Interviewer: The target is UPF0201 protein DRO42_00580, from a Candidatus Bathyarchaeota archaeon.

Target sequence: MTRVEIAVEAVVNPTESVEKVERAVRNVLGDVDLKQHTRGNTTVLECHMNGVESLRHLREQLRRARIRGAARALLTRSTQGSTLIFGLNRQAAYAGRVSFYHSREAPLGPIKITIRGDVDAAIRYLCEQ

Starting minibinder sequence: SEEEEEKEERQFMERVDAFLLVLLMVIEANEVPVDKKDYKELAKALATIVVKNAKKVLKKVIKVFKKLPKKYQKEVMKEFNQ

This is the structural model for those sequences.
């Protein structure tokens, strides 16, 4: 009965290639269906998924990186109502590491993840299972 | 001004929050030997930090940070300054 909708967004900055940003996203989320859109003069990669199972790759990356305690605290705090919004560090992701986006001063911005619905179930799936 | 003070306080809290997150991630990722009480306090602080408690959180964060082996202190600073 877990109902969650997951949206992933990564802006392709002028100094980046679409291929590099796609690789960063796939390194942390797995083989997801990324679609390219233009928002004004800006290219954006987006993916929409359903169900906690679509987060399986990210769950494994958080477990391997041994940061599930920090993740639980961060994700719990980042929840408002039925919406959870957080970011992954894209430079780390390009290098094959999972890390959380923590600074607006980071030059390229986050891989943004929005989860709507039963967000507590998503947090448990990512951090406890 | 009052508006300026509120902005500065929020920015301070945001820097403490970022530092705390990086500290906790480095501790966990490297399995740094920290006191279980210290670890639990950091995790709770990360979940509950607000502008009003940011100075108190910073004191806790610095206390634990200074206990780390220096190589991990350097790693925290490197990650925080990126």

Designer: Every structure and binding effect here is a computational prediction, not a measurement.

Interviewer: Is aspartate in place of the binder's Ala47 bad news for binding?

Designer: Yes, predicted binding suffers. The substitution puts a short, negatively charged side chain on helix 2, but neither the start nor the mutant has a reliable placement on the target, so contacts can't say why. The start remains the working design.

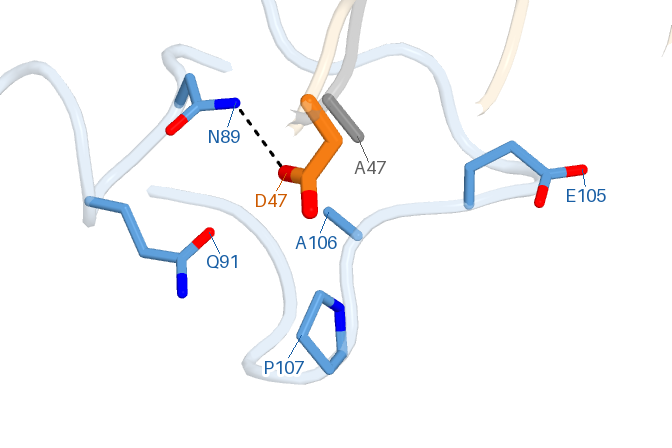
Aspartate in place of Ala47 near the target's Asn89, Gln91 and Glu105, with the old binder laid onto the new pose, the old side chain gray, the new one orange and target residues blue. Only one of the repeated predictions is pictured each time, with dashes for its possible hydrogen bonds; the text goes by what most predictions agree on, which may be fewer bonds.

Interviewer: Rate phenylalanine in place of Glu28 as positive, negative or null for affinity.

Designer: Negative, the prediction says. Helix 1 trades a charge for an aromatic ring, and the binder's position stays too uncertain to explain the loss.

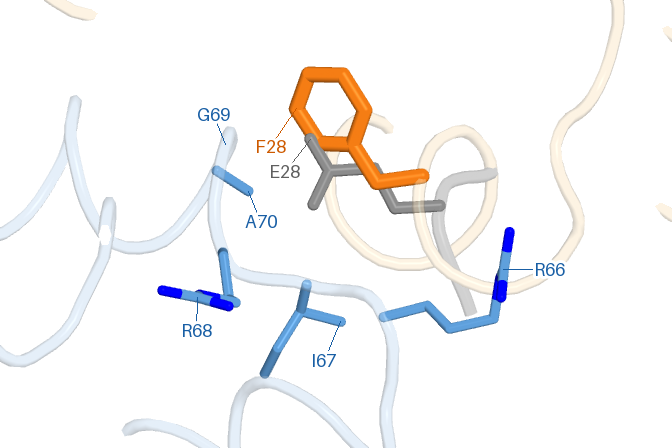
Phenylalanine in place of Glu28, with the target's Arg66 through Ala70.

Interviewer: Is threonine in place of Glu79 a help, a hindrance or neither?

Designer: A predicted hindrance. This shortens a side chain on helix 4 and removes its charge. Again there is no trustworthy pose to interpret.

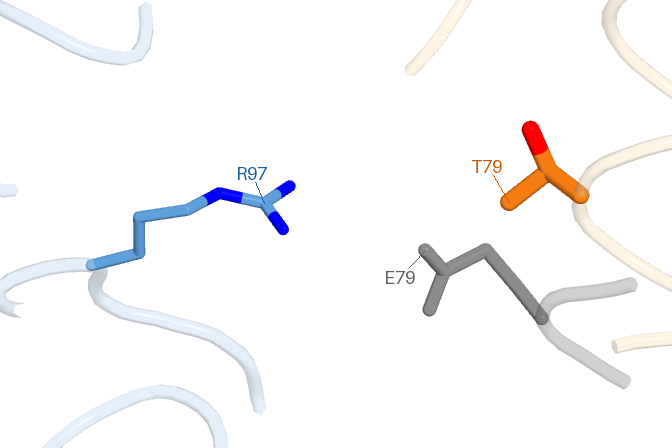
Threonine in place of Glu79, with the target's Arg97.

Interviewer: Is the mutant with tyrosines in place of Asp17, Met25 and Phe80 a gain or a loss?

Designer: A loss, as modelled. Two substitutions lie on helix 1 and the other on helix 4. Tyrosine can both pack and hydrogen-bond, but the binder still doesn't settle anywhere, and I can't separate their effects. The start is still the working design.

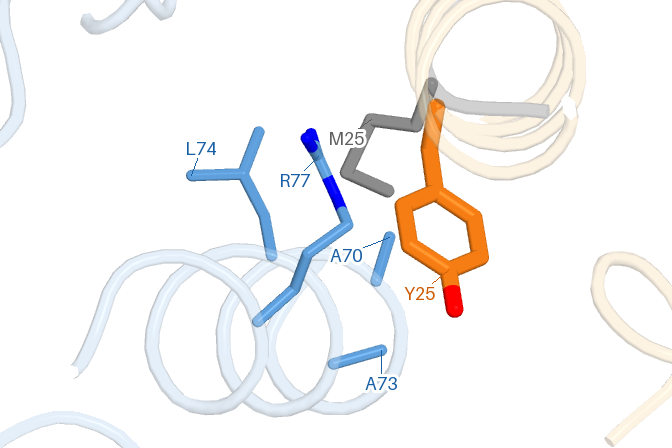
Tyrosine in place of Met25, with the target's Ala70, Ala73, Leu74 and Arg77, and the old binder laid onto the new pose.

Interviewer: Glutamate in place of Gln11, glutamine in place of Ala29 and glutamate in place of Ala47: tighter, looser or the same?

Designer: Much tighter, by prediction, and the binder now has a definite pose. Gln29 on helix 1 packs against the target's Ile67, and Glu47 on helix 2 lies against the target's Ala73 and Thr76. Glu11, on helix 1, makes no lasting contact.

The longer side chains at 29 and 47 may reach surface that alanine can't, and Glu47 also reaches farther than the earlier aspartate could. Still, the substitutions come together, so none gets the credit alone. This becomes the working design.

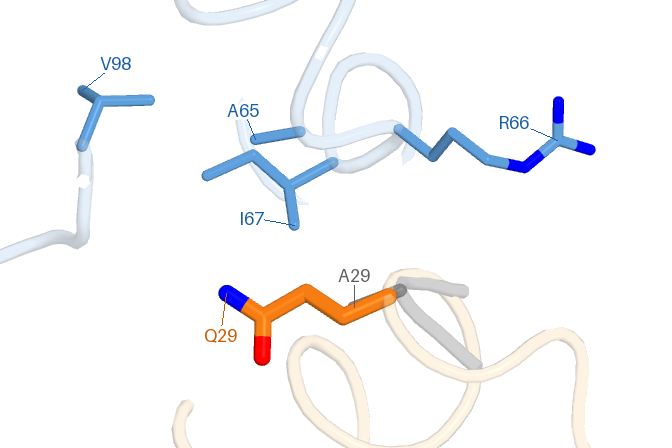
Glutamine in place of Ala29, with the target's Ala65, Arg66, Ile67 and Val98.

Interviewer: Is leucine in place of Asp17 bad news?

Designer: No, good news: predicted binding rises. Asp17 on helix 1 forms a salt bridge with the target's Arg77, whereas leucine packs against that arginine. The binder's Ile49 also gains a backbone hydrogen bond to it, though the binder's Leu24 loses contact with the target's Ala70.

Arginine has a hydrocarbon stem as well as a charged tip, and covering it may be worth more than a salt bridge that competes with water. Leu17 joins the working design.

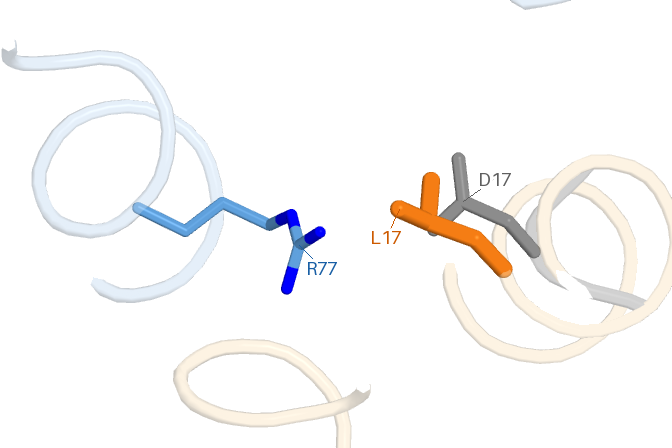
Leucine in place of Asp17, with the target's Arg77.

Interviewer: How do you rate phenylalanine in place of Leu46?

Designer: Strongly negative for predicted affinity. Leu46 on helix 2 packs against the target's Ala70 and Ala73 and makes a backbone hydrogen bond to the target's Arg77. With phenylalanine, the pose becomes unreliable. Those small alanines let a helix come close, and I suspect the ring is too bulky for the gap.

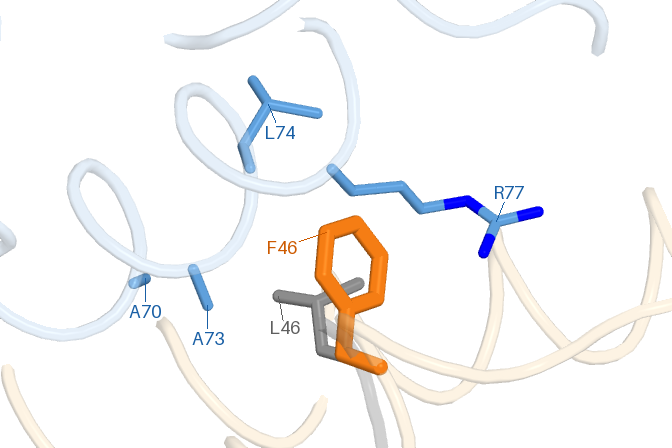
Phenylalanine in place of Leu46, with the target's Ala70, Ala73, Leu74 and Arg77.

Interviewer: What's your verdict on methionine in place of Gln29, aspartate in place of Glu31 and lysine in place of Glu47?

Designer: A major hindrance in the prediction. In the working design, Gln29 meets the target's Ile67, Glu47 meets its Ala73 and Thr76, and Glu31, in a binder loop, packs and forms a salt bridge with its Arg66. The mutant has no dependable pose. Aspartate may be too short, or lysine unwelcome on an arginine-rich surface, but no substitution is isolated.

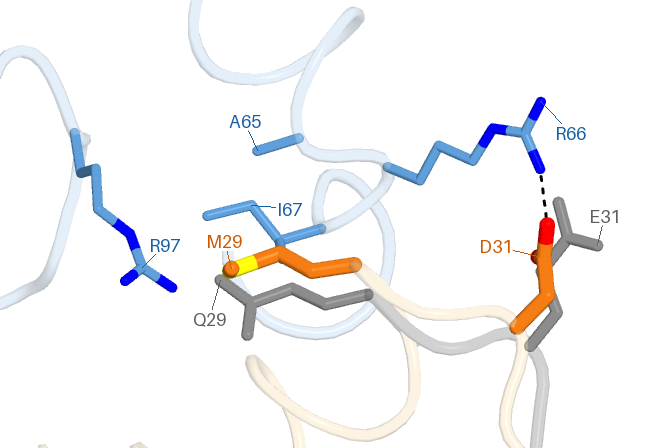
Methionine in place of Gln29 and aspartate in place of Glu31, with the target's Ala65, Arg66, Ile67 and Arg97.

Interviewer: Gain or loss for lysine in place of Gln29, isoleucine in place of Val34 and alanine in place of Glu47?

Designer: A large predicted loss. The binder shifts, position 29 leaves the target's Ile67, and position 47 leaves its Ala73 and Thr76. Loop position 34 has no lasting contact either way. That fits Gln29 and Glu47 helping to hold the pose, without showing which matters more. Both stay in the working design.

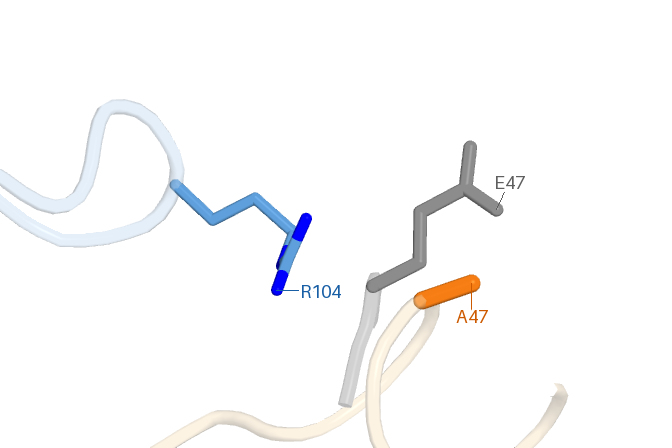
Alanine in place of Glu47, with the target's Arg104, and the old binder laid onto the new pose.

Interviewer: Tighter, looser or the same with tyrosine in place of Glu31?

Designer: Much looser, as computed. Tyrosine still packs against the target's Arg66, but a hydrogen bond replaces the salt bridge. Since contact survives, I infer that this arginine favors a negative partner, unlike the target's Arg77, where nonpolar packing serves well.

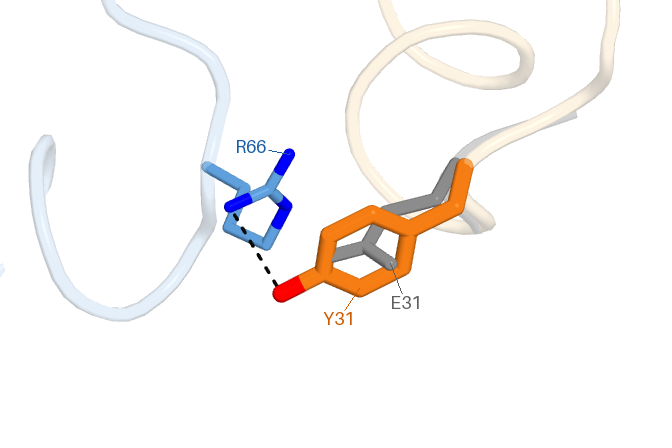
Tyrosine in place of Glu31, with the target's Arg66.

Interviewer: Does phenylalanine in place of Glu79 spell trouble?

Designer: Yes, predicted binding suffers badly. Glu79 only grazes the target's Arg97 and His102, and phenylalanine keeps just a faint touch on the histidine. The binder's Val22 also loses its packing on that histidine. The ring may disturb this region, or the negative charge may matter near the arginine, which would also fit the threonine result.

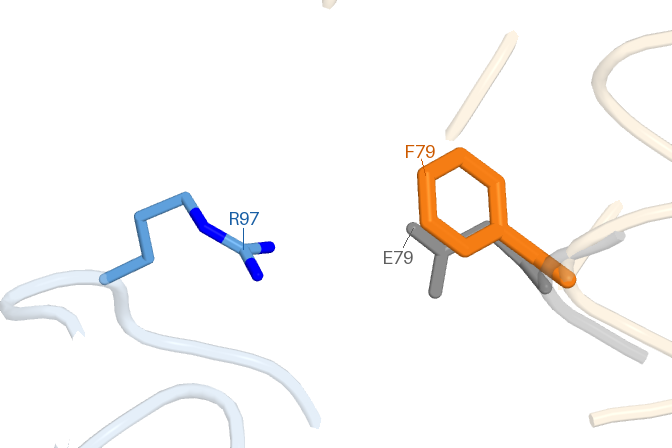
Phenylalanine in place of Glu79, with the target's Arg97.

Interviewer: Positive, negative or null for glutamate in place of Ala43?

Designer: Strongly negative, in the prediction. Ala43 on helix 2 just brushes the target's Ala73. Glutamate forms a salt bridge with the target's Arg72, and the binder's Glu14 gains one with the target's Arg104. Those contacts don't explain the drop, but they show that extra salt bridges needn't improve a design.

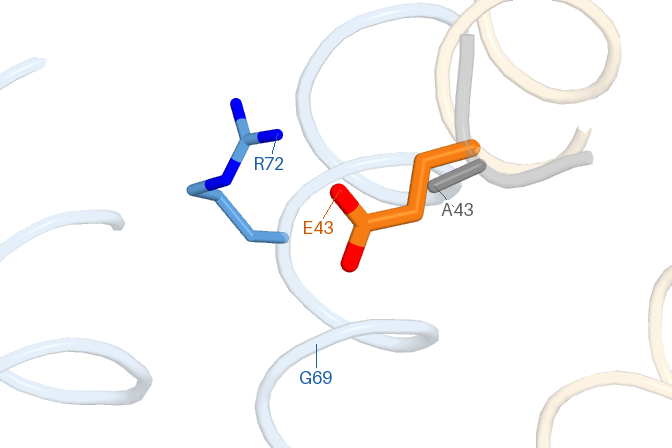
Glutamate in place of Ala43, with the target's Gly69 and Arg72.

Interviewer: Does phenylalanine in place of Leu21 help or hinder?

Designer: It's predicted to hinder greatly. Leu21 on helix 1 packs against the target's Leu74 and Phe100. The ring keeps those and adds the target's Ala70, while the binder's Gln29 gains packing on the target's Arg66 and a hydrogen bond to its Ala65 backbone.

However, the binder's Ala18 and Val22 come off the target's His102, and the binder's Glu28 stops packing on the target's Ala70. The larger side chain probably pries its neighbors away.

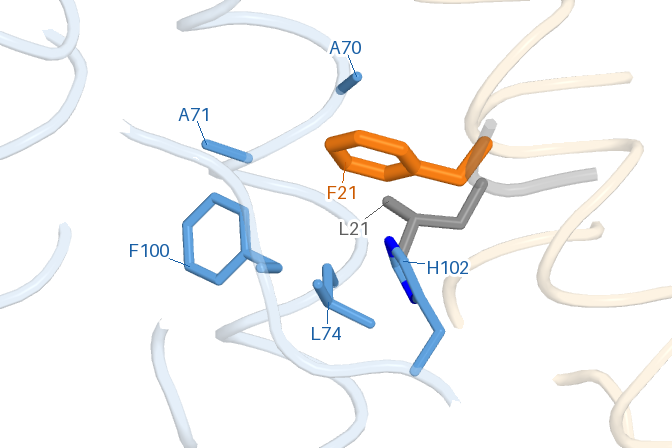
Phenylalanine in place of Leu21, with the target's Ala70, Ala71, Leu74, Phe100 and His102.

Interviewer: Is valine in place of Ala18 a gain or a loss?

Designer: A heavy loss, as modelled. Either residue packs against the target's His102, but with valine the binder's Val22, one turn along helix 1, loses that contact. Alanine is apparently small enough to let both positions share the histidine.

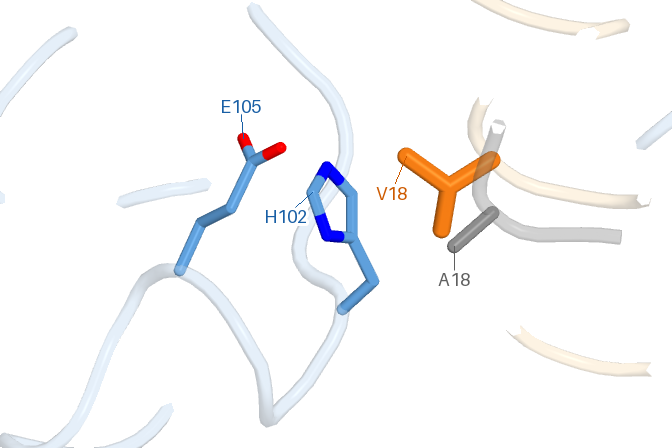
Valine in place of Ala18, with the target's His102 and Glu105.

Interviewer: And valine in place of Leu17: tighter, looser or the same?

Designer: About the same, by prediction. Valine also packs against the target's Arg77, although the binder's Glu28 loses its packing on the target's Ala70. Nonpolar character seems to matter more here than exact length. The working design keeps leucine.

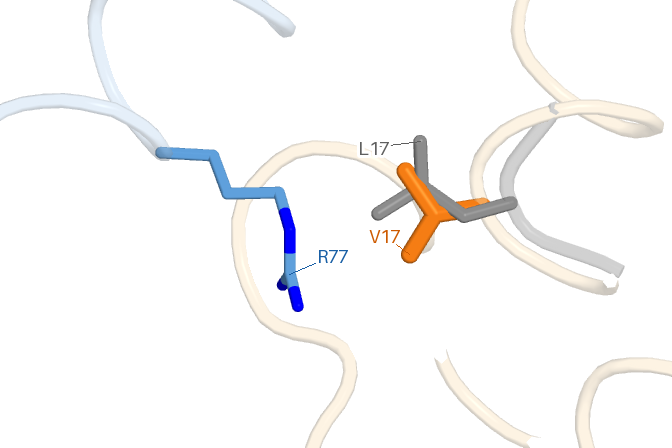
Valine in place of Leu17, with the target's Arg77.

Interviewer: Is glutamine in place of Ala43 bad news for binding?

Designer: No, predicted binding improves. Alanine skims the target's Ala73, and glutamine skims both that and the target's Gly69. Such light contact hardly explains the gain. Glutamate is similar in size and fares far worse, so the position seems to accept length but not negative charge. Gln43 enters the working design.

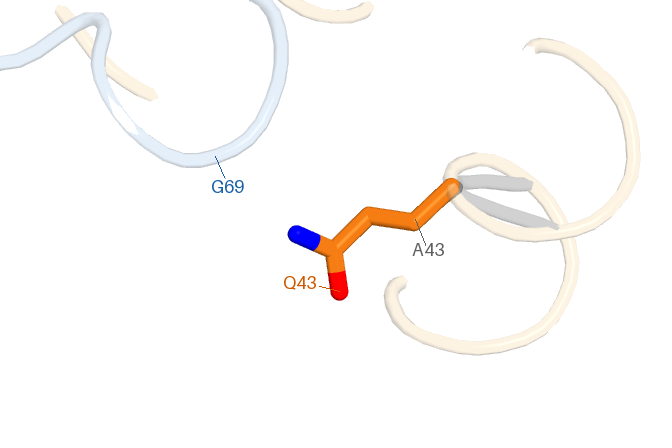
Glutamine in place of Ala43, with the target's Gly69.

Interviewer: Rate tyrosine in place of Val22.

Designer: Strongly negative for computed affinity. Val22 packs against the target's His102, whereas tyrosine leaves it and only grazes the target's Asn89 and Phe100. The binder's Phe80 also loses the target's Arg104. The ring likely doesn't fit where compact valine does. Once more, a steep predicted drop accompanies lost packing between position 22 and the histidine.

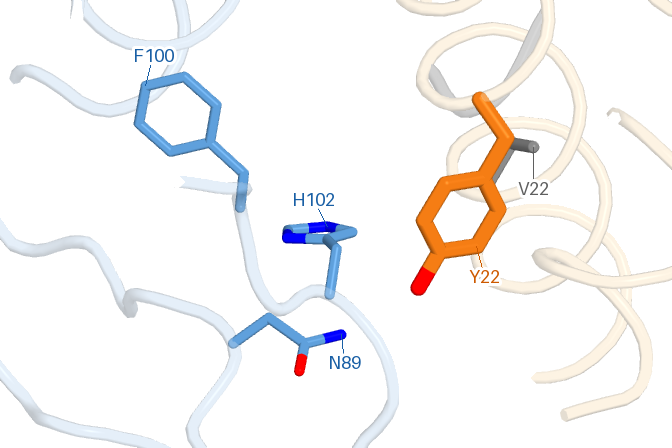
Tyrosine in place of Val22, with the target's Asn89, Phe100 and His102.

Interviewer: Is leucine in place of Glu28 a help, a hindrance or neither?

Designer: A severe predicted hindrance. Glu28 packs against the target's Ile67, Gly69 and Ala70 and hydrogen-bonds to the backbone of the latter two. With leucine, no reliable pose remains. A carboxylate suits exposed backbone NH groups near the start of a helix, so Glu28 probably acts as an anchor. Neither leucine nor the earlier phenylalanine can make those bonds.

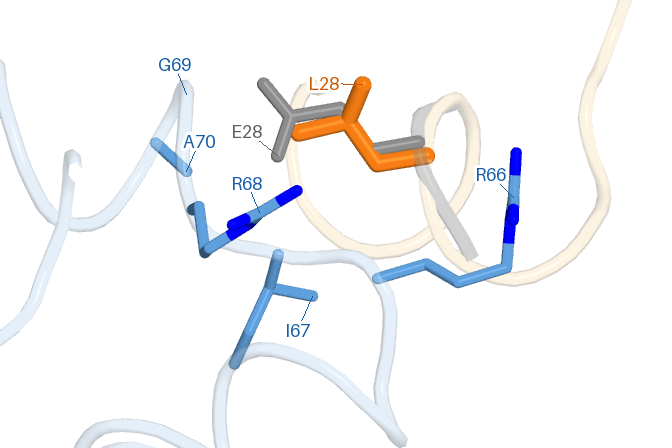
Leucine in place of Glu28, with the target's Arg66 through Ala70, and the mutant laid onto the earlier design's pose.

Interviewer: Which design is best overall?

Designer: The working design carrying Glu11, Leu17, Gln29, Gln43 and Glu47. It is predicted to bind far better than the start, with a confidently modelled interface.

Final sequence: SEEEEEKEEREFMERVLAFLLVLLMVIEQNEVPVDKKDYKELQKALETIVVKNAKKVLKKVIKVFKKLPKKYQKEVMKEFNQ

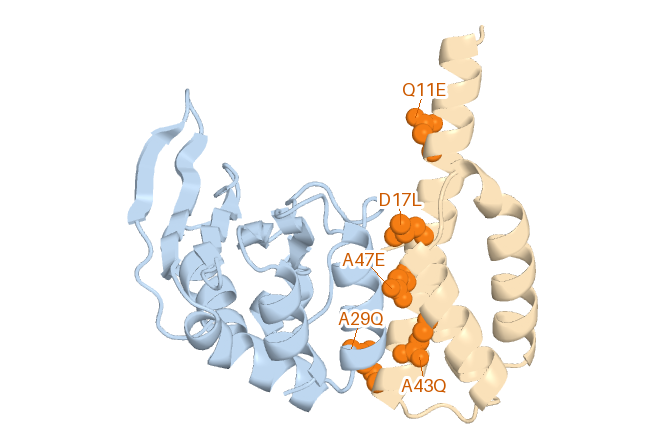
The whole final complex, with the target pale blue, the binder pale orange and the side chains that differ from the start as orange spheres.

Interviewer: What does this target want from a binder?

Designer: The predictions favor a closely fitted nonpolar core, mostly on helix 1. That means leucine or valine at binder position 17 against the target's Arg77, small Ala18 and compact Val22 against its His102, and Leu21 against its Leu74. The binder's Met25 covers the target's Ile67 and Phe100. From helix 2, Leu46 packs on the target's Ala73 and Leu74, and both it and the binder's Ile49 make backbone hydrogen bonds to the target's Arg77.

Around that core, they favor specific polar residues: binder Glu28 for the target's Gly69 and Ala70 backbone, Glu31 for the target's Arg66, and neutral glutamine at binder position 43. The binder's Gln29 and Glu47 look worth keeping, though their separate contributions are unresolved. On helix 4, Glu79 makes a backbone hydrogen bond to the target's His102, and Phe80 packs on the target's Arg104.

The predictions argue against extra bulk at binder positions 18, 21, 22 and 46, against uncharged replacements for its Glu28, Glu31 or Glu79, and against adding an acid just because a target arginine is nearby.